# Minibinder design against a prealbumin-like fold domain-containing protein from Hoyosella rhizosphaerae

Target sequence: MTGDVTFSTSPGVVEVQFVSIDPADTECVAKLRDGVDSFIILDQETAVLDGDGNGTVAFTGLEPGGYWADGTCGDDVFELEQLVVPANGGTGSLDLLMELFDGIFGSS

Starting binder: DIPKVLEVEKEEDEDTGRVRIRVRIPKESDNRTATVKRDGNVVNVTLPNGAIIERPMKRPATGTATVTPDGDNLDVDVDIVPIN

All structures and binding effects here are computed estimates, and would need testing in the lab.

## Strand 5, strand 1 and the N-terminal loop

The first candidate combines Lys4→Arg, Val5→Ser and Glu54→Ser. In the binder's N-terminal loop, Lys4 forms a salt bridge with target Glu63 and Val5 rests on target Ile40. Glu54, in binder strand 5, forms a salt bridge with the target's Arg33, packs against its Ile41 and makes a backbone hydrogen bond with its Phe39. Next to the starting design, this variant is predicted to bind far worse. No reliable complex emerges, and the three mutations cannot be separated.

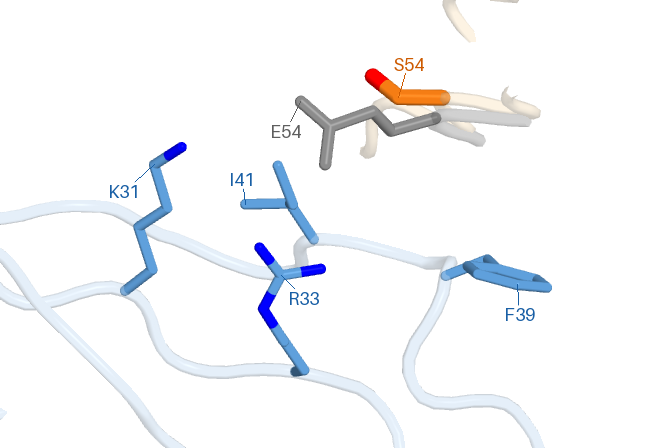
Glu54→Ser overlaid on the earlier pose near target Lys31, Arg33, Phe39 and Ile41, with the old side chain gray, the new one orange and target residues blue. In every panel, a dashed line is a polar contact in that particular model; some don't hold up in repeat predictions, and the text doesn't count them.

Lys10→Arg alters a residue in binder strand 1 that pairs with target Asp37. Taken alone, it may well give tighter predicted binding than the starting design. Arginine keeps the salt bridge and adds packing on target Phe39, probably because its broad, flat tip can serve both partners. Arg10 is carried forward.

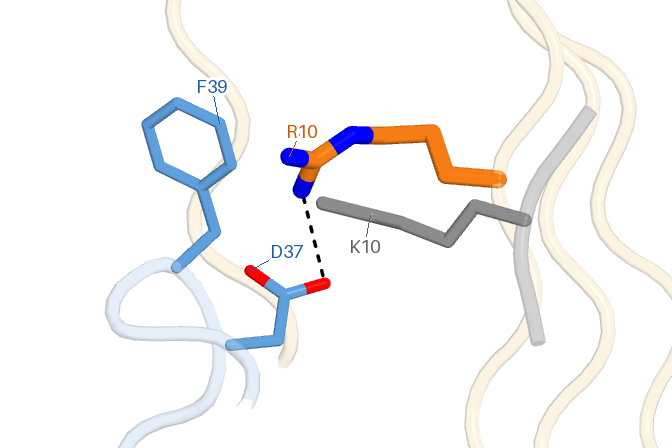
Lys10→Arg beside target Asp37 and Phe39.

Next come Pro3→Asp, Glu54→Ala and Pro56→Asp. The prolines lie against target Leu42 and Phe39 respectively, and Glu54 now pairs with target Lys31 as well as Arg33. The modelled hold on the target becomes far looser, with no dependable pose. Placing charges against hydrophobic residues and removing the salt bridges could each contribute.

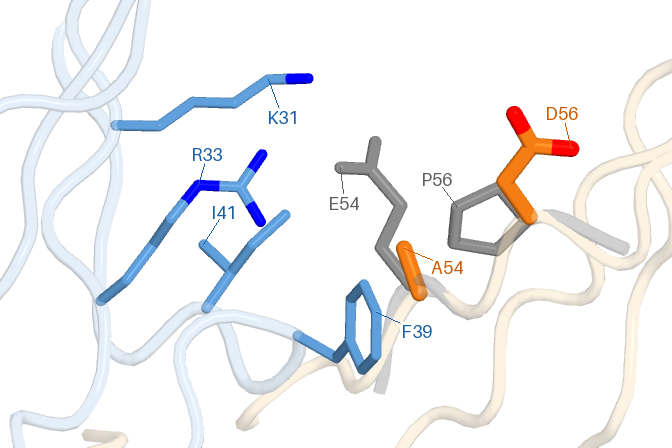
Glu54→Ala and Pro56→Asp on the earlier pose, with target Lys31, Arg33, Phe39 and Ile41.

Glu7→Tyr and Arg55→Met change a strand 1 residue with no steady target contact and a strand 5 residue lying on target Phe39. Compared with the best design so far, the pair produces tighter predicted binding, and both are kept. Tyr7 finds no steady partner, Met55 still covers Phe39, and binder Lys4 loses its salt bridge. Methionine may suit the aromatic ring, but the contacts do not clearly explain the gain.

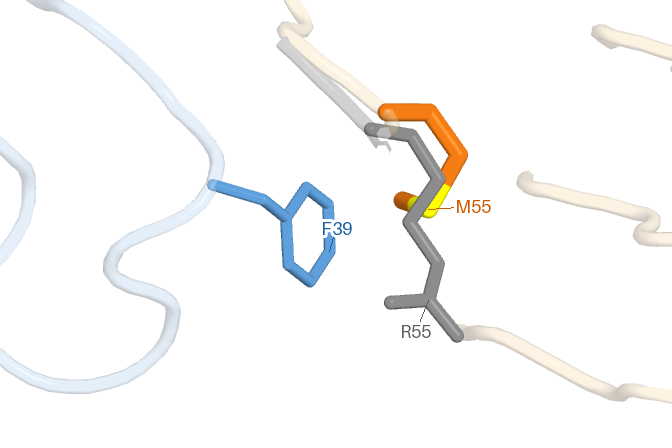
Arg55→Met against target Phe39.

## The charged pair Lys31 and Arg33

Glu54→Lys reverses the binder charge that faces target Lys31 and Arg33. Next to the best design so far, the variant is expected to bind far worse, and it cannot be placed with confidence. This single mutation shows that the position matters. A backbone hydrogen bond does not require glutamate, so the likely cause is the lost negative charge, compounded by repulsion.

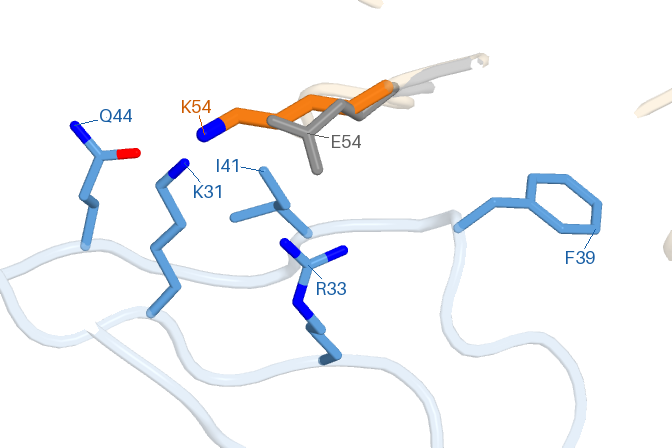
Glu54→Lys on the earlier pose, near target Lys31, Arg33, Phe39, Ile41 and Gln44.

Ile2→Leu alters a binder loop residue touching target Leu42, Asp43 and Leu62, while Glu54→Arg replaces the partner of Lys31 and Arg33. Together they are predicted to bind far less tightly, without a credible pose. Charge reversal could account for this, leaving the effect of leucine unknown.

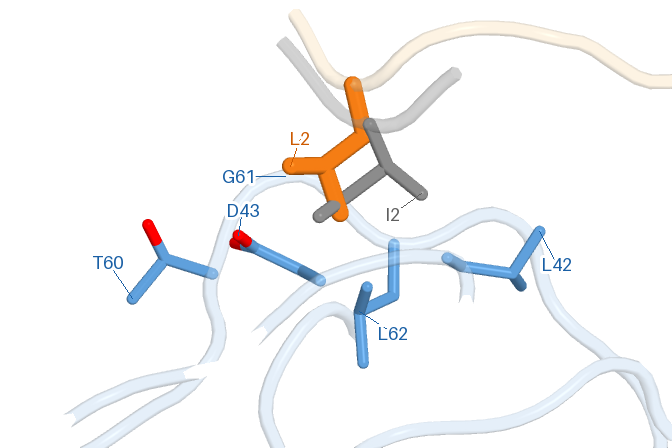
Ile2→Leu on the earlier pose, beside target Leu42, Asp43 and Leu62.

Another candidate couples Glu54→Lys with Met55→Tyr, changing the salt-bridging residue and its neighbor on target Phe39. The computed grip is far looser, and the binding arrangement is uncertain. Tyrosine evidently does not make up for Lys54.

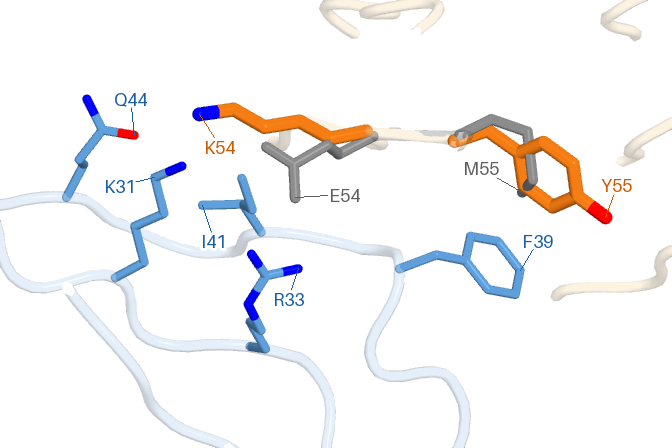
Glu54→Lys and Met55→Tyr on the earlier pose, near target Lys31, Arg33, Phe39 and Ile41.

## The Thr60 and Asp37 patches

Ile2→Tyr, Ile21→Tyr and Ile52→Met arrive together. Binder Ile2 touches target Leu42, Asp43 and Leu62; Ile21, in strand 2, packs on target Phe39; and Ile52, in strand 5, hydrogen-bonds backbone to backbone with target Ile41. The combination produces tighter predicted binding and becomes the best design so far.

Tyr2 leaves Leu42, spreads across target Asp43, Phe59, Thr60, Gly61 and Leu62, and hydrogen-bonds to the Thr60 backbone. Tyr21 trades Phe39 for packing and a hydrogen bond with target Asp37, while Met52 keeps the backbone bond. Either tyrosine could help, since each offers both a ring and a hydroxyl.

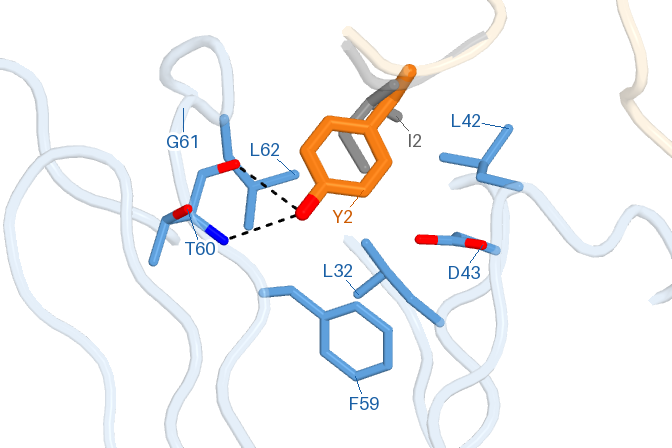
Ile2→Tyr among target Leu42, Asp43, Phe59, Thr60, Gly61 and Leu62.

Tyr2→Phe, Val5→Thr and Glu54→Lys remove the hydroxyl from the residue bonded to target Thr60, alter a valine that now only grazes target Asp34, Ile40 and Leu42, and reverse the charge facing Lys31 and Arg33. Next to the best design so far, predicted binding is far worse, with no trustworthy complex. Lys54 does this alone, so little is learned about the loop mutations.

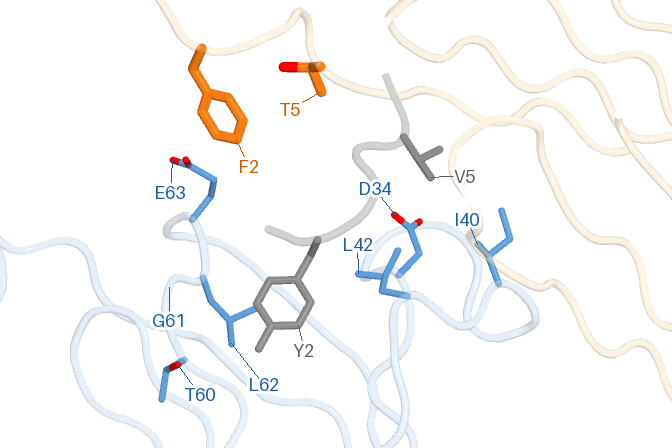
Tyr2→Phe and Val5→Thr on the earlier pose, near target Asp34, Ile40, Leu42, Thr60 and Leu62.

## Around Ile40 and Ile41

Val8→Tyr enlarges a residue in binder strand 1 that sits against target Val36, Asp37 and Ile40. Taken alone, it may well bind less tightly in the model than the best design so far. Tyrosine keeps those contacts and even adds a hydrogen bond to target Asp34, so contacts do not explain the loss. Compact, strand-favoring valine may simply fit better.

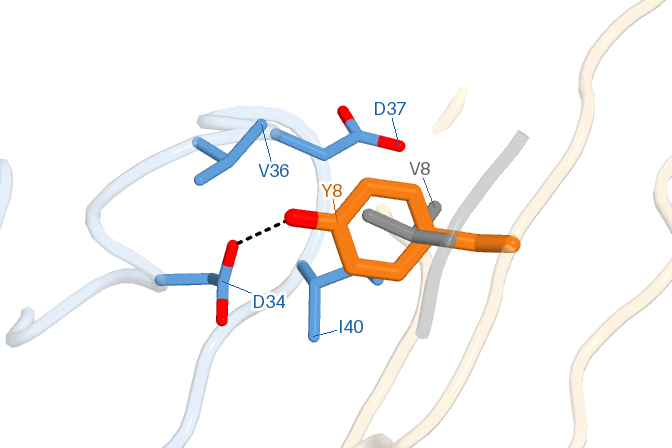
Val8→Tyr with target Asp34, Val36, Asp37 and Ile40.

Val8→His, Glu54→Leu and Met55→Phe change the binder residues facing target Val36 and Ile40, the Lys31–Arg33 pair, and Phe39, respectively. The predicted hold is far looser, and no convincing pose appears. Leucine cannot form salt bridges, which fits the other substitutions at position 54, though histidine and phenylalanine may also contribute.

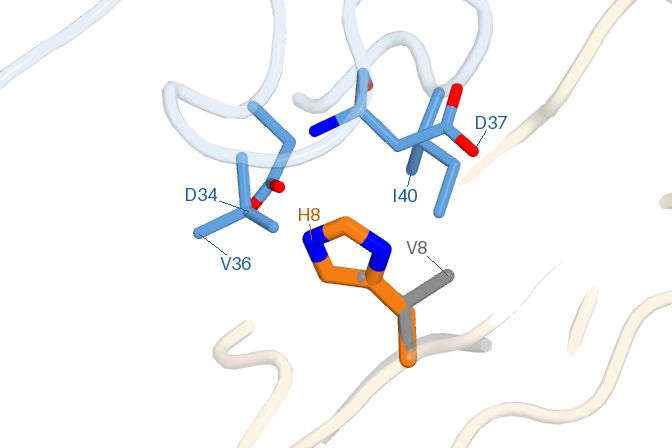
Val8→His on the earlier pose, beside target Asp34, Val36, Asp37 and Ile40.

Ala51→Gly, Met52→Leu and Met55→Trp all fall in binder strand 5. Ala51 brushes target Ile40 and Ile41, Met52 bonds to the Ile41 backbone, and Met55 lies on target Phe39. Compared with the best design so far, they produce looser predicted binding. Yet Gly51 still brushes Ile41, Leu52 keeps the bond and adds packing there, and Trp55 stays on Phe39. Glycine's flexibility or tryptophan's bulk might be responsible, but neither is isolated.

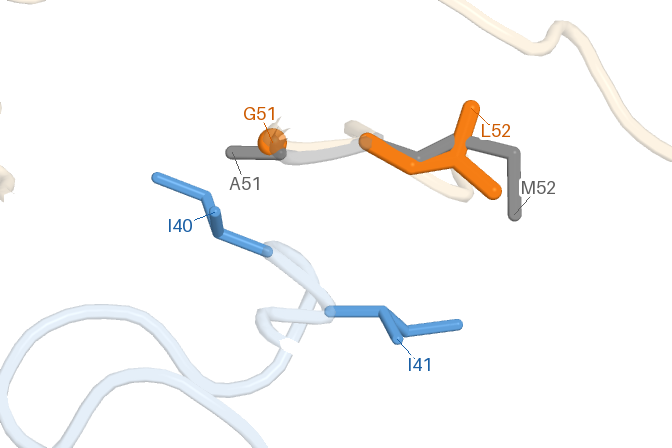
Met52→Leu and Ala51→Gly near target Ile40 and Ile41.

## The N-terminal loop against Leu42 and Leu62

Val5→Lys replaces the binder valine that lightly touches target Asp34, Ile40 and Leu42. Next to the best design so far, this variant is predicted to bind worse. Lysine makes only glancing contact with target Glu63. Binder Tyr21 gains packing on Ile40, but Tyr2 loses Asp43, Phe59 and its hydrogen bond to Thr60. Valine may therefore help position the loop despite touching little itself.

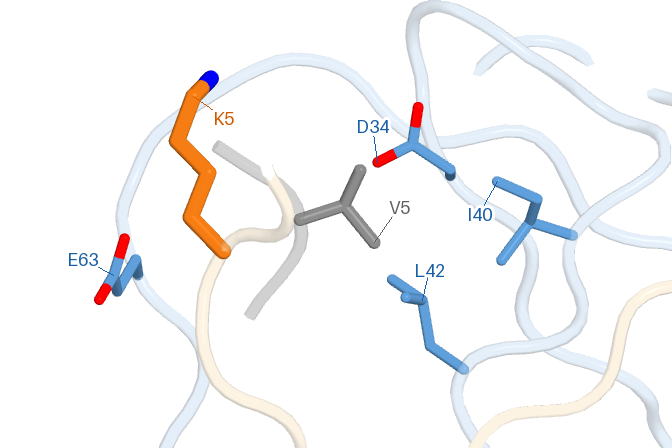
Val5→Lys with target Asp34, Ile40, Leu42 and Glu63.

Tyr2→Thr shrinks the binder residue that spans target Asp43 and Phe59 through Leu62. On its own, it is expected to bind less tightly than the best design so far. Threonine keeps a hydrogen bond to the Thr60 backbone, and the salt bridge from binder Lys4 to target Glu63 returns, but Thr2 packs only on Leu62. Reduced coverage of this patch is the likely cost.

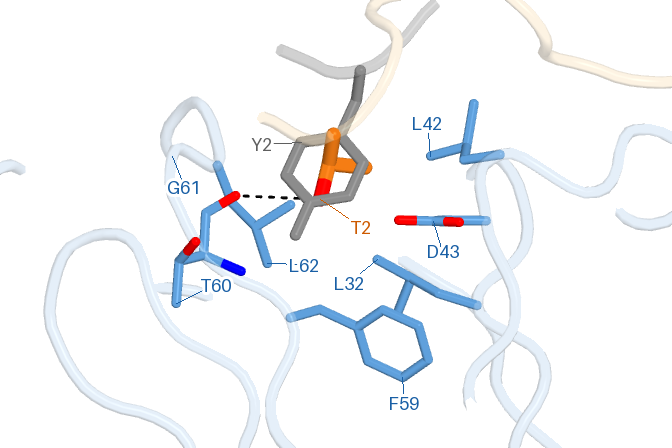
Tyr2→Thr near target Asp43, Phe59, Thr60, Gly61 and Leu62.

Tyr2→Ile and Met52→Ile restore the starting residues at the Thr60 patch and opposite the target's Ile41 backbone. The predicted hold is neither clearly tighter nor looser, so Tyr2 and Met52 stay. Ile2 packs on target Leu42, Asp43 and Leu62, Ile52 keeps the backbone bond, and the Lys4 salt bridge returns. This suggests that position 2 needs packing more than a hydrogen bond, and that Tyr21 supplied much of the earlier three-mutation gain.

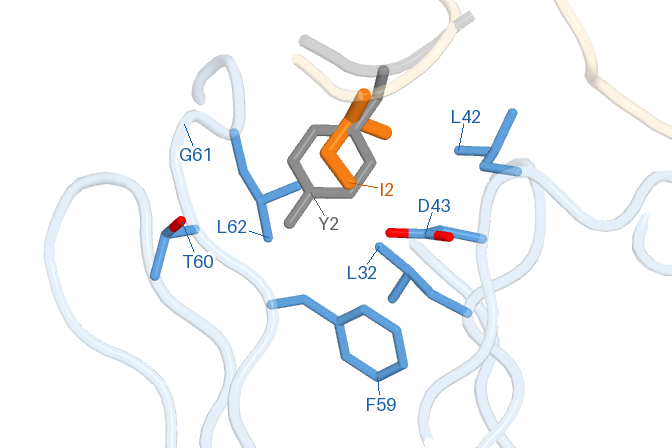
Tyr2→Ile among target Leu42, Asp43, Thr60 and Leu62.

## Strands 1 and 5 beside Ile40

Val8→Pro and Ala51→Glu replace the binder valine on target Val36, Asp37 and Ile40 and the alanine skimming Ile40 and Ile41. Compared with the best design so far, they produce far looser predicted binding and no reliable pose. Proline could disrupt strand 1, and glutamate brings a charge close to hydrophobic residues; either might be the cause.

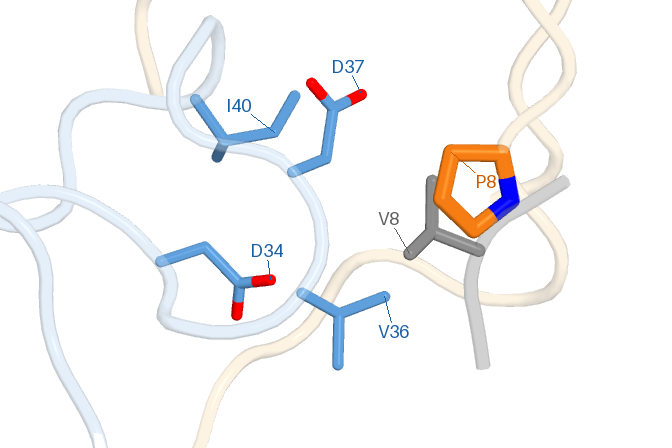
Val8→Pro on the earlier pose, near target Asp34, Val36, Asp37 and Ile40.

## The interface as a whole

The best design overall carries Ile2→Tyr, Glu7→Tyr, Lys10→Arg, Ile21→Tyr, Ile52→Met and Arg55→Met. It is predicted to bind far better than the start, with a confidently modelled interface.

Final binder: DYPKVLYVEREEDEDTGRVRYRVRIPKESDNRTATVKRDGNVVNVTLPNGAMIEMPMKRPATGTATVTPDGDNLDVDVDIVPIN

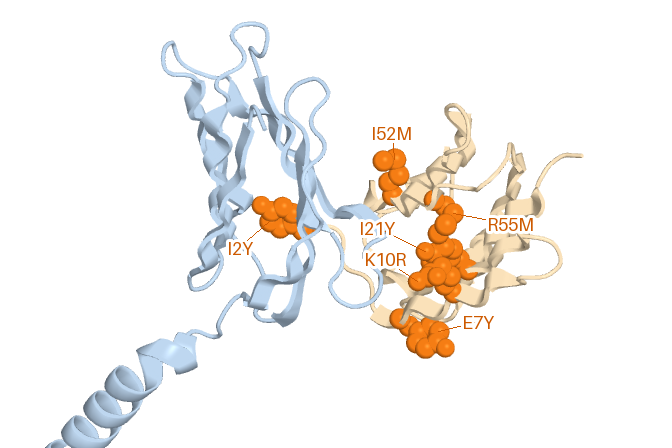
The final complex, with the target pale blue, the binder pale orange and the changed side chains as orange spheres.

The predictions favor a binder whose strand 5 pairs with the target backbone, through position 52 at Ile41 and position 54 at Phe39. The clearest side-chain preference is Glu54, facing target Lys31 and Arg33: every candidate that replaces it loses a reliable pose.

At target Asp37, the models favor Arg10 and probably Tyr21. Target Phe39 is covered by binder Arg10, Met55 and Pro56, and target Leu42 by Pro3. Position 8 does best with compact valine against Val36 and Ile40, while position 2 appears to need a sizeable packing residue, tyrosine or isoleucine, against Asp43 and Leu62.

The predictions argue against a positive or neutral residue at binder position 54, tyrosine at 8, lysine at 5 and threonine at 2. Glycine or proline within the contacting strands and new acidic residues beside hydrophobic patches also look risky, although these appear only in combined mutations.